Biochemist: What is the target, and where does the antibody sit?

Structural biologist: It is an M15 family metallopeptidase from Mycolicibacterium celeriflavum. The site is mostly loops and strands, mixing acidic side chains with aromatic and aliphatic ones. Every structure here is a computed model, and every effect on binding is predicted from those models rather than measured.

Biochemist: The target sequence is: MHEDLVPEVIDIFDQLRQVRYPIEKMRTPDHYPRADDELSMRDNNTSAFNCRDIPGTGNWSLHAYGRAIDINPLLNPYIDSIGAFQPANAAPYLDRNRVDPGVLHDGDPAVRIFIDRGWHWGGDWQTPKDYQHFERRNQ

The starting Fv, numbered sequentially along each chain, is: VH: EVQLQESGPGLVKPSQSLSLTCTVTGYSDSSLVQLNWLRQLPGNKLEWMGYIGYKGLLFYNPSLKRRISITRDTSKNQFFLQLNSVTTEDTATYYCARNRDPRHYAMAYWGQGTSVTVSS VL: DIQMTQTTSSLSASLGDRVTISCRASQDIKNKLNWYQQKPDGTVKLLIYYASKLDSGVPSRFSGSGSGTDYSLTISNLDQDDIATYFCQQVLKAPLTFGGGTKLEIK

That is our first reference, the design each step builds on and is compared with. What do VH D29Y and VL K32H do?

Structural biologist: Predicted affinity decreases. In the reference, VH D29 in CDR-H1 only grazes target W60, and VL K32 in CDR-L1 grazes target S81. Both edits trade a charge for a ring, but the variant cannot be placed reliably, so contacts don't explain the loss.

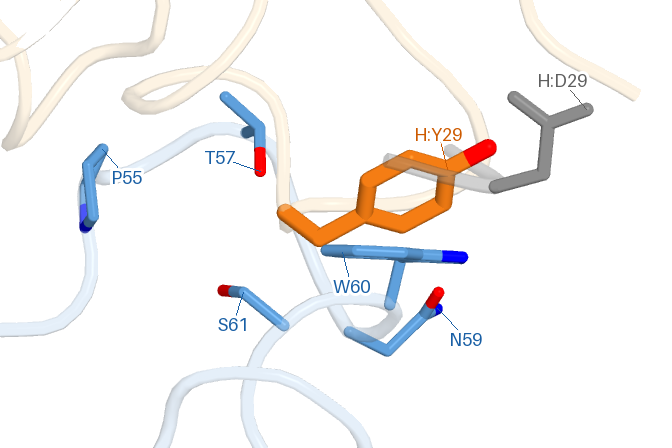
VH D29Y, laid onto the reference pose, near target P55, N59 and W60, with the old side chain gray, the new one orange and the target blue. Each close-up shows one of several predicted models, with close polar atoms joined by dashes; the text follows the consensus of the predictions, so the two can differ.

Biochemist: Next, VH Y51D with VH Y54R, both in CDR-H2?

Structural biologist: The pair is predicted to weaken binding. VH Y51 hydrogen-bonds to target D80, and VH Y54 rests against target Y78. The new arrangement is uncertain, but an aspartate could repel D80, and arginine gives up an aromatic pairing. Either might be responsible.

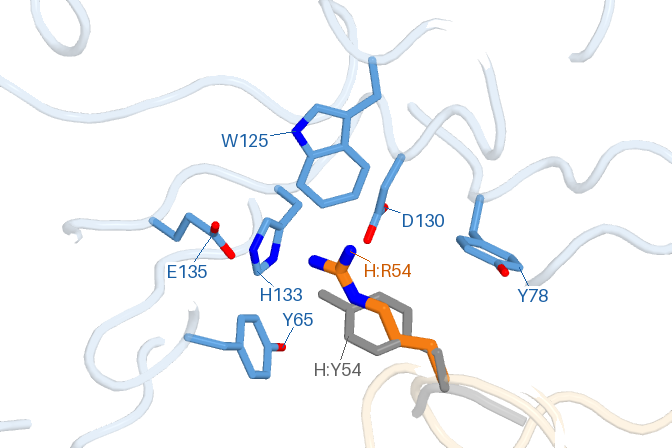
VH Y54R, laid onto the reference pose, near target Y78, W125 and D130.

Biochemist: What about VH R103G and VL V91T?

Structural biologist: That is expected to be a weaker binder. VH R103 in CDR-H3 lies against target T127, while VL V91 in CDR-L3 brushes target I82. No dependable pose emerges. Glycine removes a side chain and may loosen the loop, and threonine adds polarity beside a hydrophobic residue.

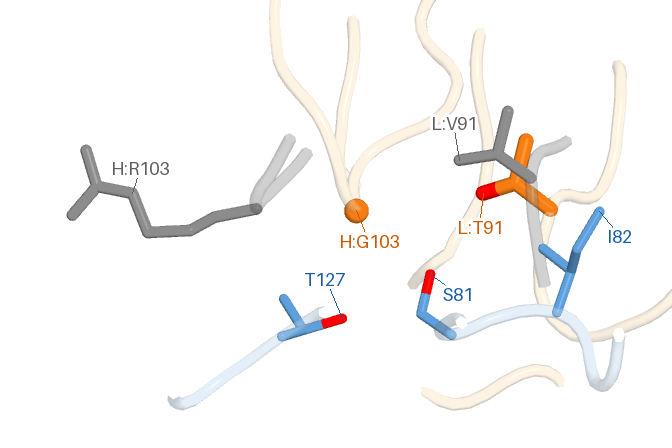
VH R103G and VL V91T with target S81, I82 and T127.

Biochemist: And VH K55T alone?

Structural biologist: It is predicted to diminish binding. This CDR-H2 lysine forms salt bridges with target D70 and D130, lies along M41, and hydrogen-bonds to Q132 and, through a backbone contact, Q86. The variant's placement is unresolved, but threonine presumably lacks the reach and charge this acidic pocket suits.

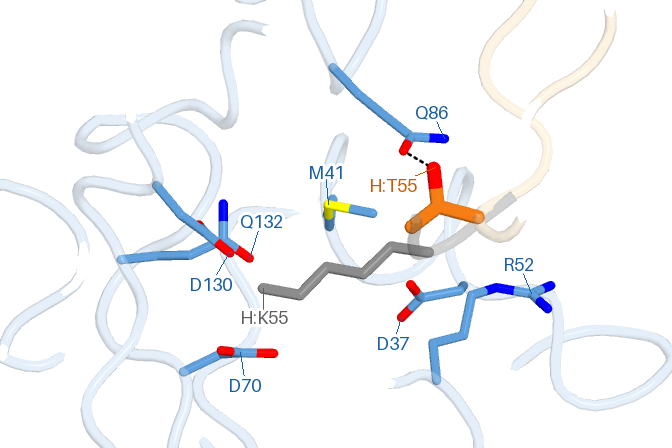
VH K55T with target M41, D70, Q86, D130 and Q132.

Biochemist: How do VH Y27W and VH L57E fare?

Structural biologist: Together they lower predicted affinity. VH Y27 in CDR-H1 leans on target N59, and VH L57 in CDR-H2 nestles among target Y78, A84 and Q86. Burying a glutamate there could be costly, though without a trustworthy pose I can't separate that from the tryptophan's bulk.

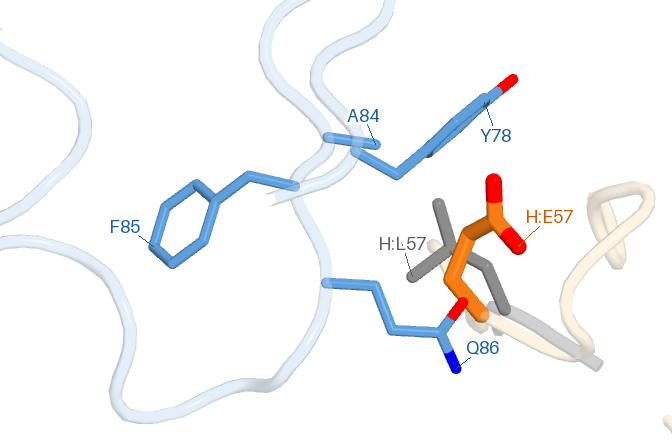
VH L57E, laid onto the reference pose, near target Y78, A84, F85 and Q86.

Biochemist: What happens with VH Y27G?

Structural biologist: Predicted binding is essentially unchanged. The contact with target N59 disappears, as does one between VH F59 and target G83, so both seem dispensable. None of the edits so far is kept, and the start remains the reference.

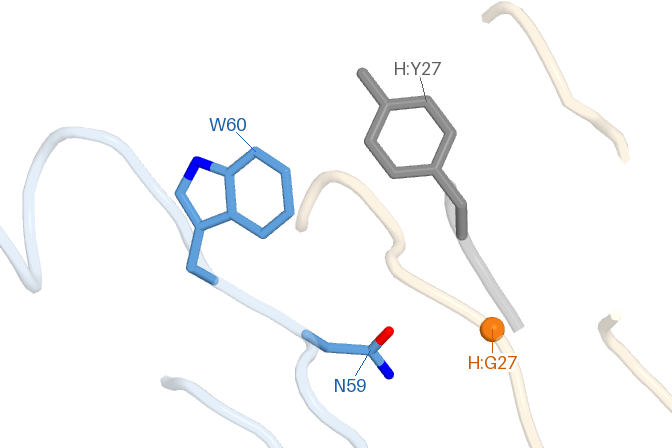
VH Y27G with target N59 and W60.

Biochemist: Then VH R103M with VL K93W?

Structural biologist: This step is predicted to weaken binding, so it is dropped. VH R103 meets target T127, and VL K93 in CDR-L3 just reaches target I82. Both replacements are hydrophobic and remove a positive charge, but the modelled complex is too uncertain to show which matters.

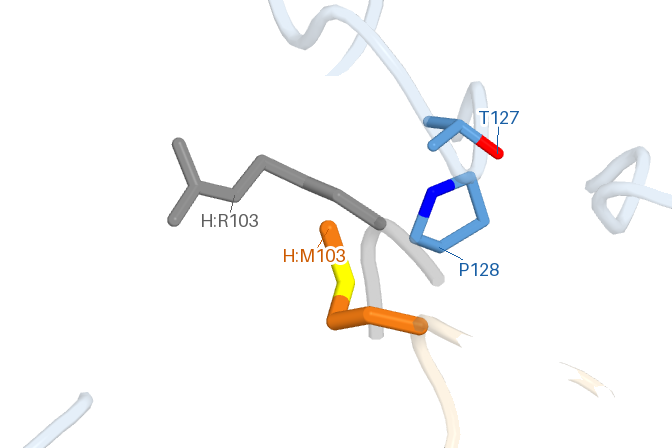
VH R103M with target T127 and P128.

Biochemist: What do VH D29V and VH P102F give?

Structural biologist: Predicted affinity increases, and this becomes the reference. VH P102 in CDR-H3 hardly reached target P128, whereas phenylalanine settles against P55, Y78 and P128, ring-shaped side chains that suit an aromatic partner. VH V29 loses the aspartate's light touch on target W60. The pose also shifts, costing the salt bridge from VH K55 to target D130 and the close fit of VH R103 against T127. The phenylalanine is the likelier contributor, but this step doesn't isolate it.

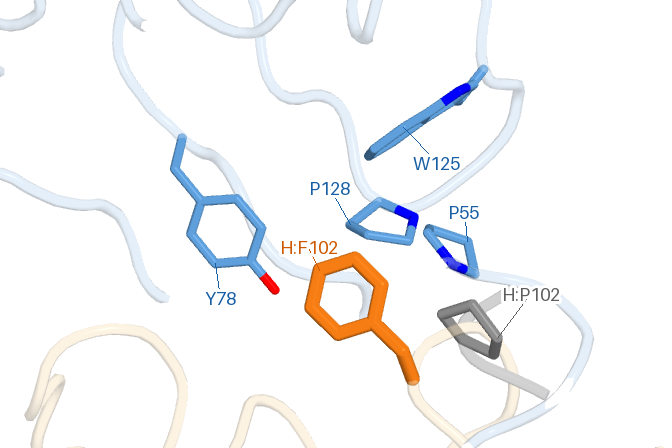
VH P102F with target P55, Y78, W125 and P128.

Biochemist: On that reference, VH G56F and VL A94L?

Structural biologist: Predicted affinity decreases sharply, and neither is kept. VH G56 in CDR-H2 skims target Q86, and VL A94 in CDR-L3 now skims target I82. The variant has no reliable placement. Larger side chains may not fit at these positions, or the CDR-H2 turn may need glycine's flexibility.

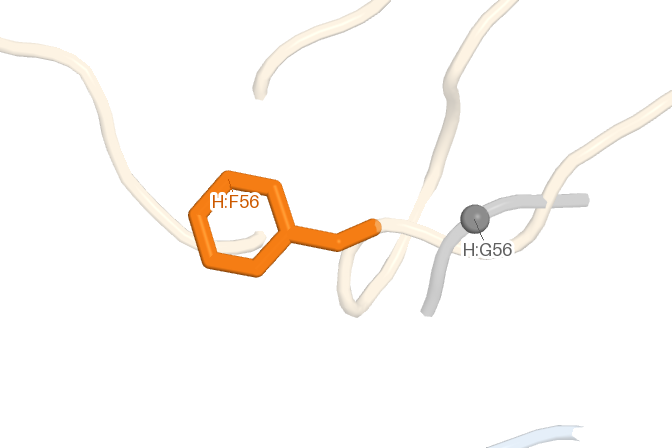
VH G56F, with no target residue near enough to be drawn.

Biochemist: How about VH Y105W with VL L92G?

Structural biologist: We expect a weaker binder, so the reference stands. VH Y105 in CDR-H3 presses against target I82, and VL L92 in CDR-L3 lightly touches target S81 and I82. Enlarging one and removing the other could spoil the fit around I82, although no clear pose confirms it.

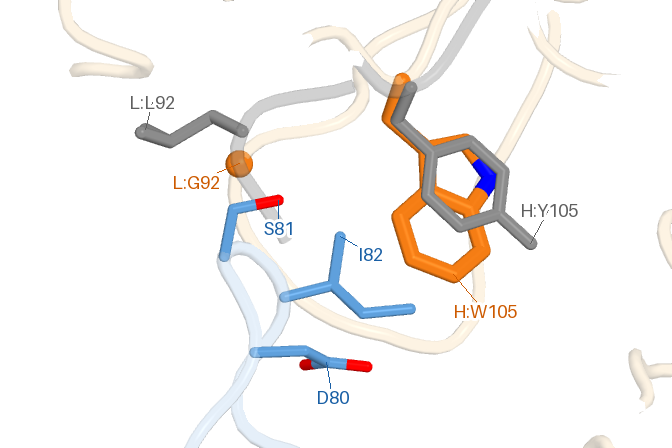
VH Y105W and VL L92G with target D80, S81 and I82.

Biochemist: And VH R103K with VL L96H?

Structural biologist: They are predicted to diminish binding greatly and are discarded. VH R103 by now only brushes target T127 and P128, while VL L96 in CDR-L3 sits against target I82. Lysine keeps the charge, so I suspect the polar histidine beside I82, but the pose is unresolved and the edits came together.

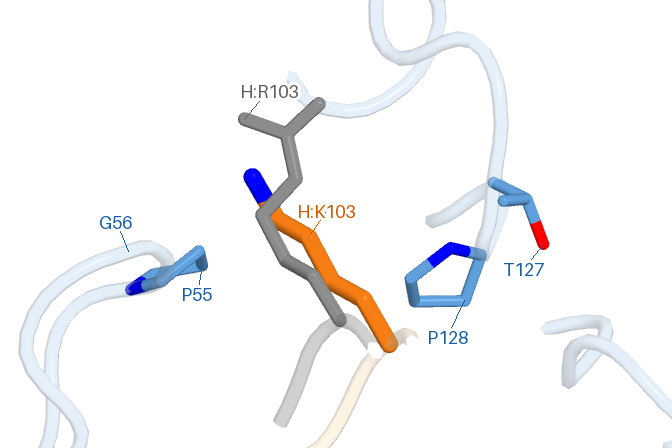
VH R103K, laid onto the reference pose, near target P55, G56, T127 and P128.

Biochemist: What follows from VH S31D and VL Y50N?

Structural biologist: Predicted affinity stays about level, and the reference is retained. VH S31 in CDR-H1 hydrogen-bonds to target D53, and aspartate instead puts a negative charge beside it. That looks unfavorable, so the contacts don't explain the tolerance. VL position 50, in CDR-L2, makes no lasting contact either way.

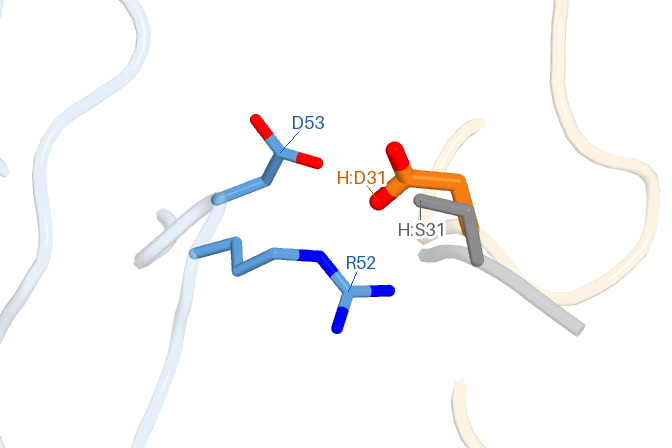
VH S31D with target R52 and D53.

Biochemist: What does VH R103F do alone?

Structural biologist: It is predicted to boost binding greatly, and we carry it forward. Where arginine grazed target T127 and P128, phenylalanine fits against P55, G56, W125 and P128. Elsewhere, VH L32 gains contact with target I54, VH Y54 meets P55, and VH K55 regains its salt bridge to D130. A flat ring apparently suits this proline and tryptophan surface. Glycine, methionine and lysine offered no ring, though each came with another edit.

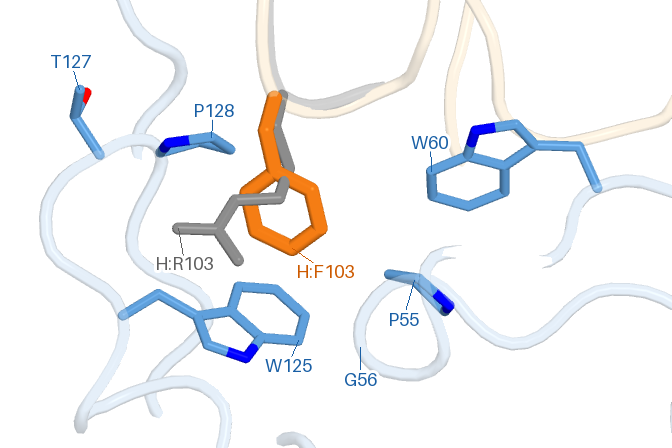
VH R103F with target P55, G56, W125 and P128.

Biochemist: Next, VH K55R with VL A94G?

Structural biologist: This pair is predicted to strengthen binding and becomes the reference. Arginine keeps the lysine's contacts with target M41, D70, Q86 and Q132, but bridges to D37 instead of D130, while coming close to the like-charged R52. Its broad guanidinium may span the acids well, consistent with threonine's poor showing. VL G94 makes the same backbone hydrogen bond to target I82 that alanine makes in the preceding design. Neither edit can take sole credit.

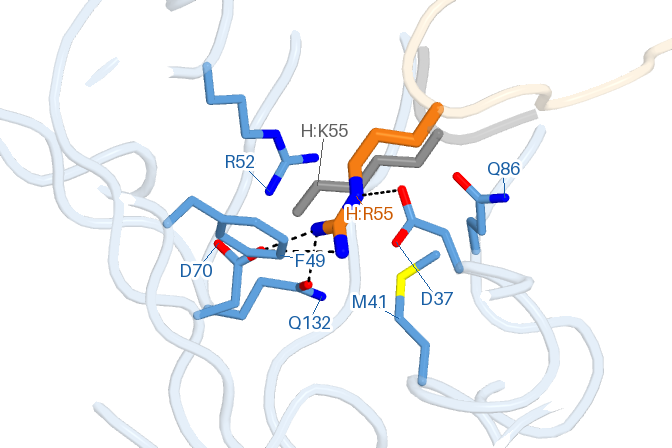
VH K55R with target D37, M41, R52, D70, Q86 and Q132.

Biochemist: And VH V29D with VH V33P?

Structural biologist: There is no appreciable change in predicted binding, so neither is adopted. Neither CDR-H1 valine holds a steady contact. The restored aspartate grazes target D53, the proline stays off the target, and VH S31 loses its hydrogen bond to D53. This hints that VH V29 contributes little.

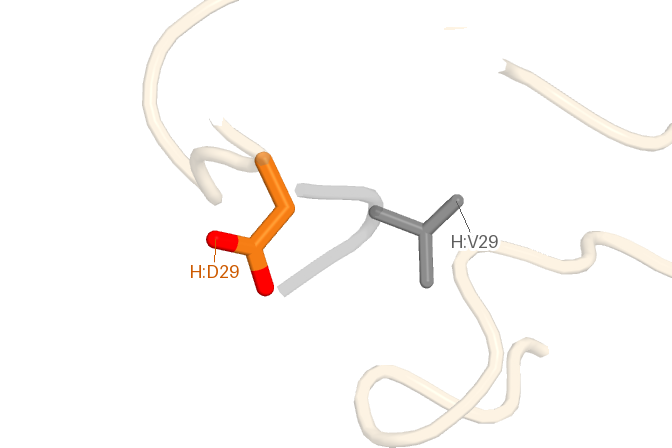
VH V29D, with the old binder laid onto the new pose and no target residue near enough to be drawn.

Biochemist: Which design comes out best overall?

Structural biologist: The one carrying VH D29V, K55R, P102F and R103F with VL A94G. It is expected to be a much stronger binder than the start, and its interface is modelled with confidence.

Its sequence is: VH: EVQLQESGPGLVKPSQSLSLTCTVTGYSVSSLVQLNWLRQLPGNKLEWMGYIGYRGLLFYNPSLKRRISITRDTSKNQFFLQLNSVTTEDTATYYCARNRDFFHYAMAYWGQGTSVTVSS VL: DIQMTQTTSSLSASLGDRVTISCRASQDIKNKLNWYQQKPDGTVKLLIYYASKLDSGVPSRFSGSGSGTDYSLTISNLDQDDIATYFCQQVLKGPLTFGGGTKLEIK

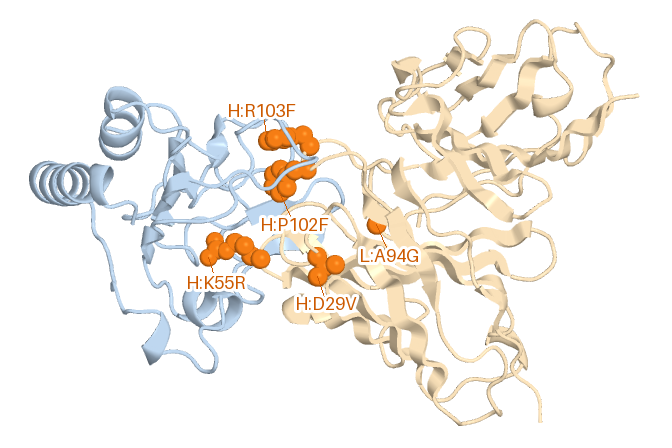
The whole final complex, with the target pale blue, the binder pale orange and side chains that differ from the start as orange spheres.

Biochemist: So what does this target want from a binder?

Structural biologist: The predictions favor aromatic rings at VH 102 and 103, covering target P55, W60, W125 and P128, with the clearest evidence for F103. They favor a long, positive side chain at VH 55, reaching the acidic pocket around target D70. Target I82 is enclosed by hydrophobic groups from VH W48, Y51, F59 and Y105 and VL L96, with a backbone hydrogen bond from a small residue at VL 94. VH Y51 and Y54 offer hydrogen bonds to target D80 and D130, while VH L32 and L57 cover the surfaces around target I54 and A84.

VH 27 and 31 appear more forgiving. The predictions argue against a short, neutral residue at VH 55. More tentatively, since those edits came in pairs, they disfavor charges at VH 51, 54 and 57, bulk at VH 56 and VL 94, and polar groups against target I82.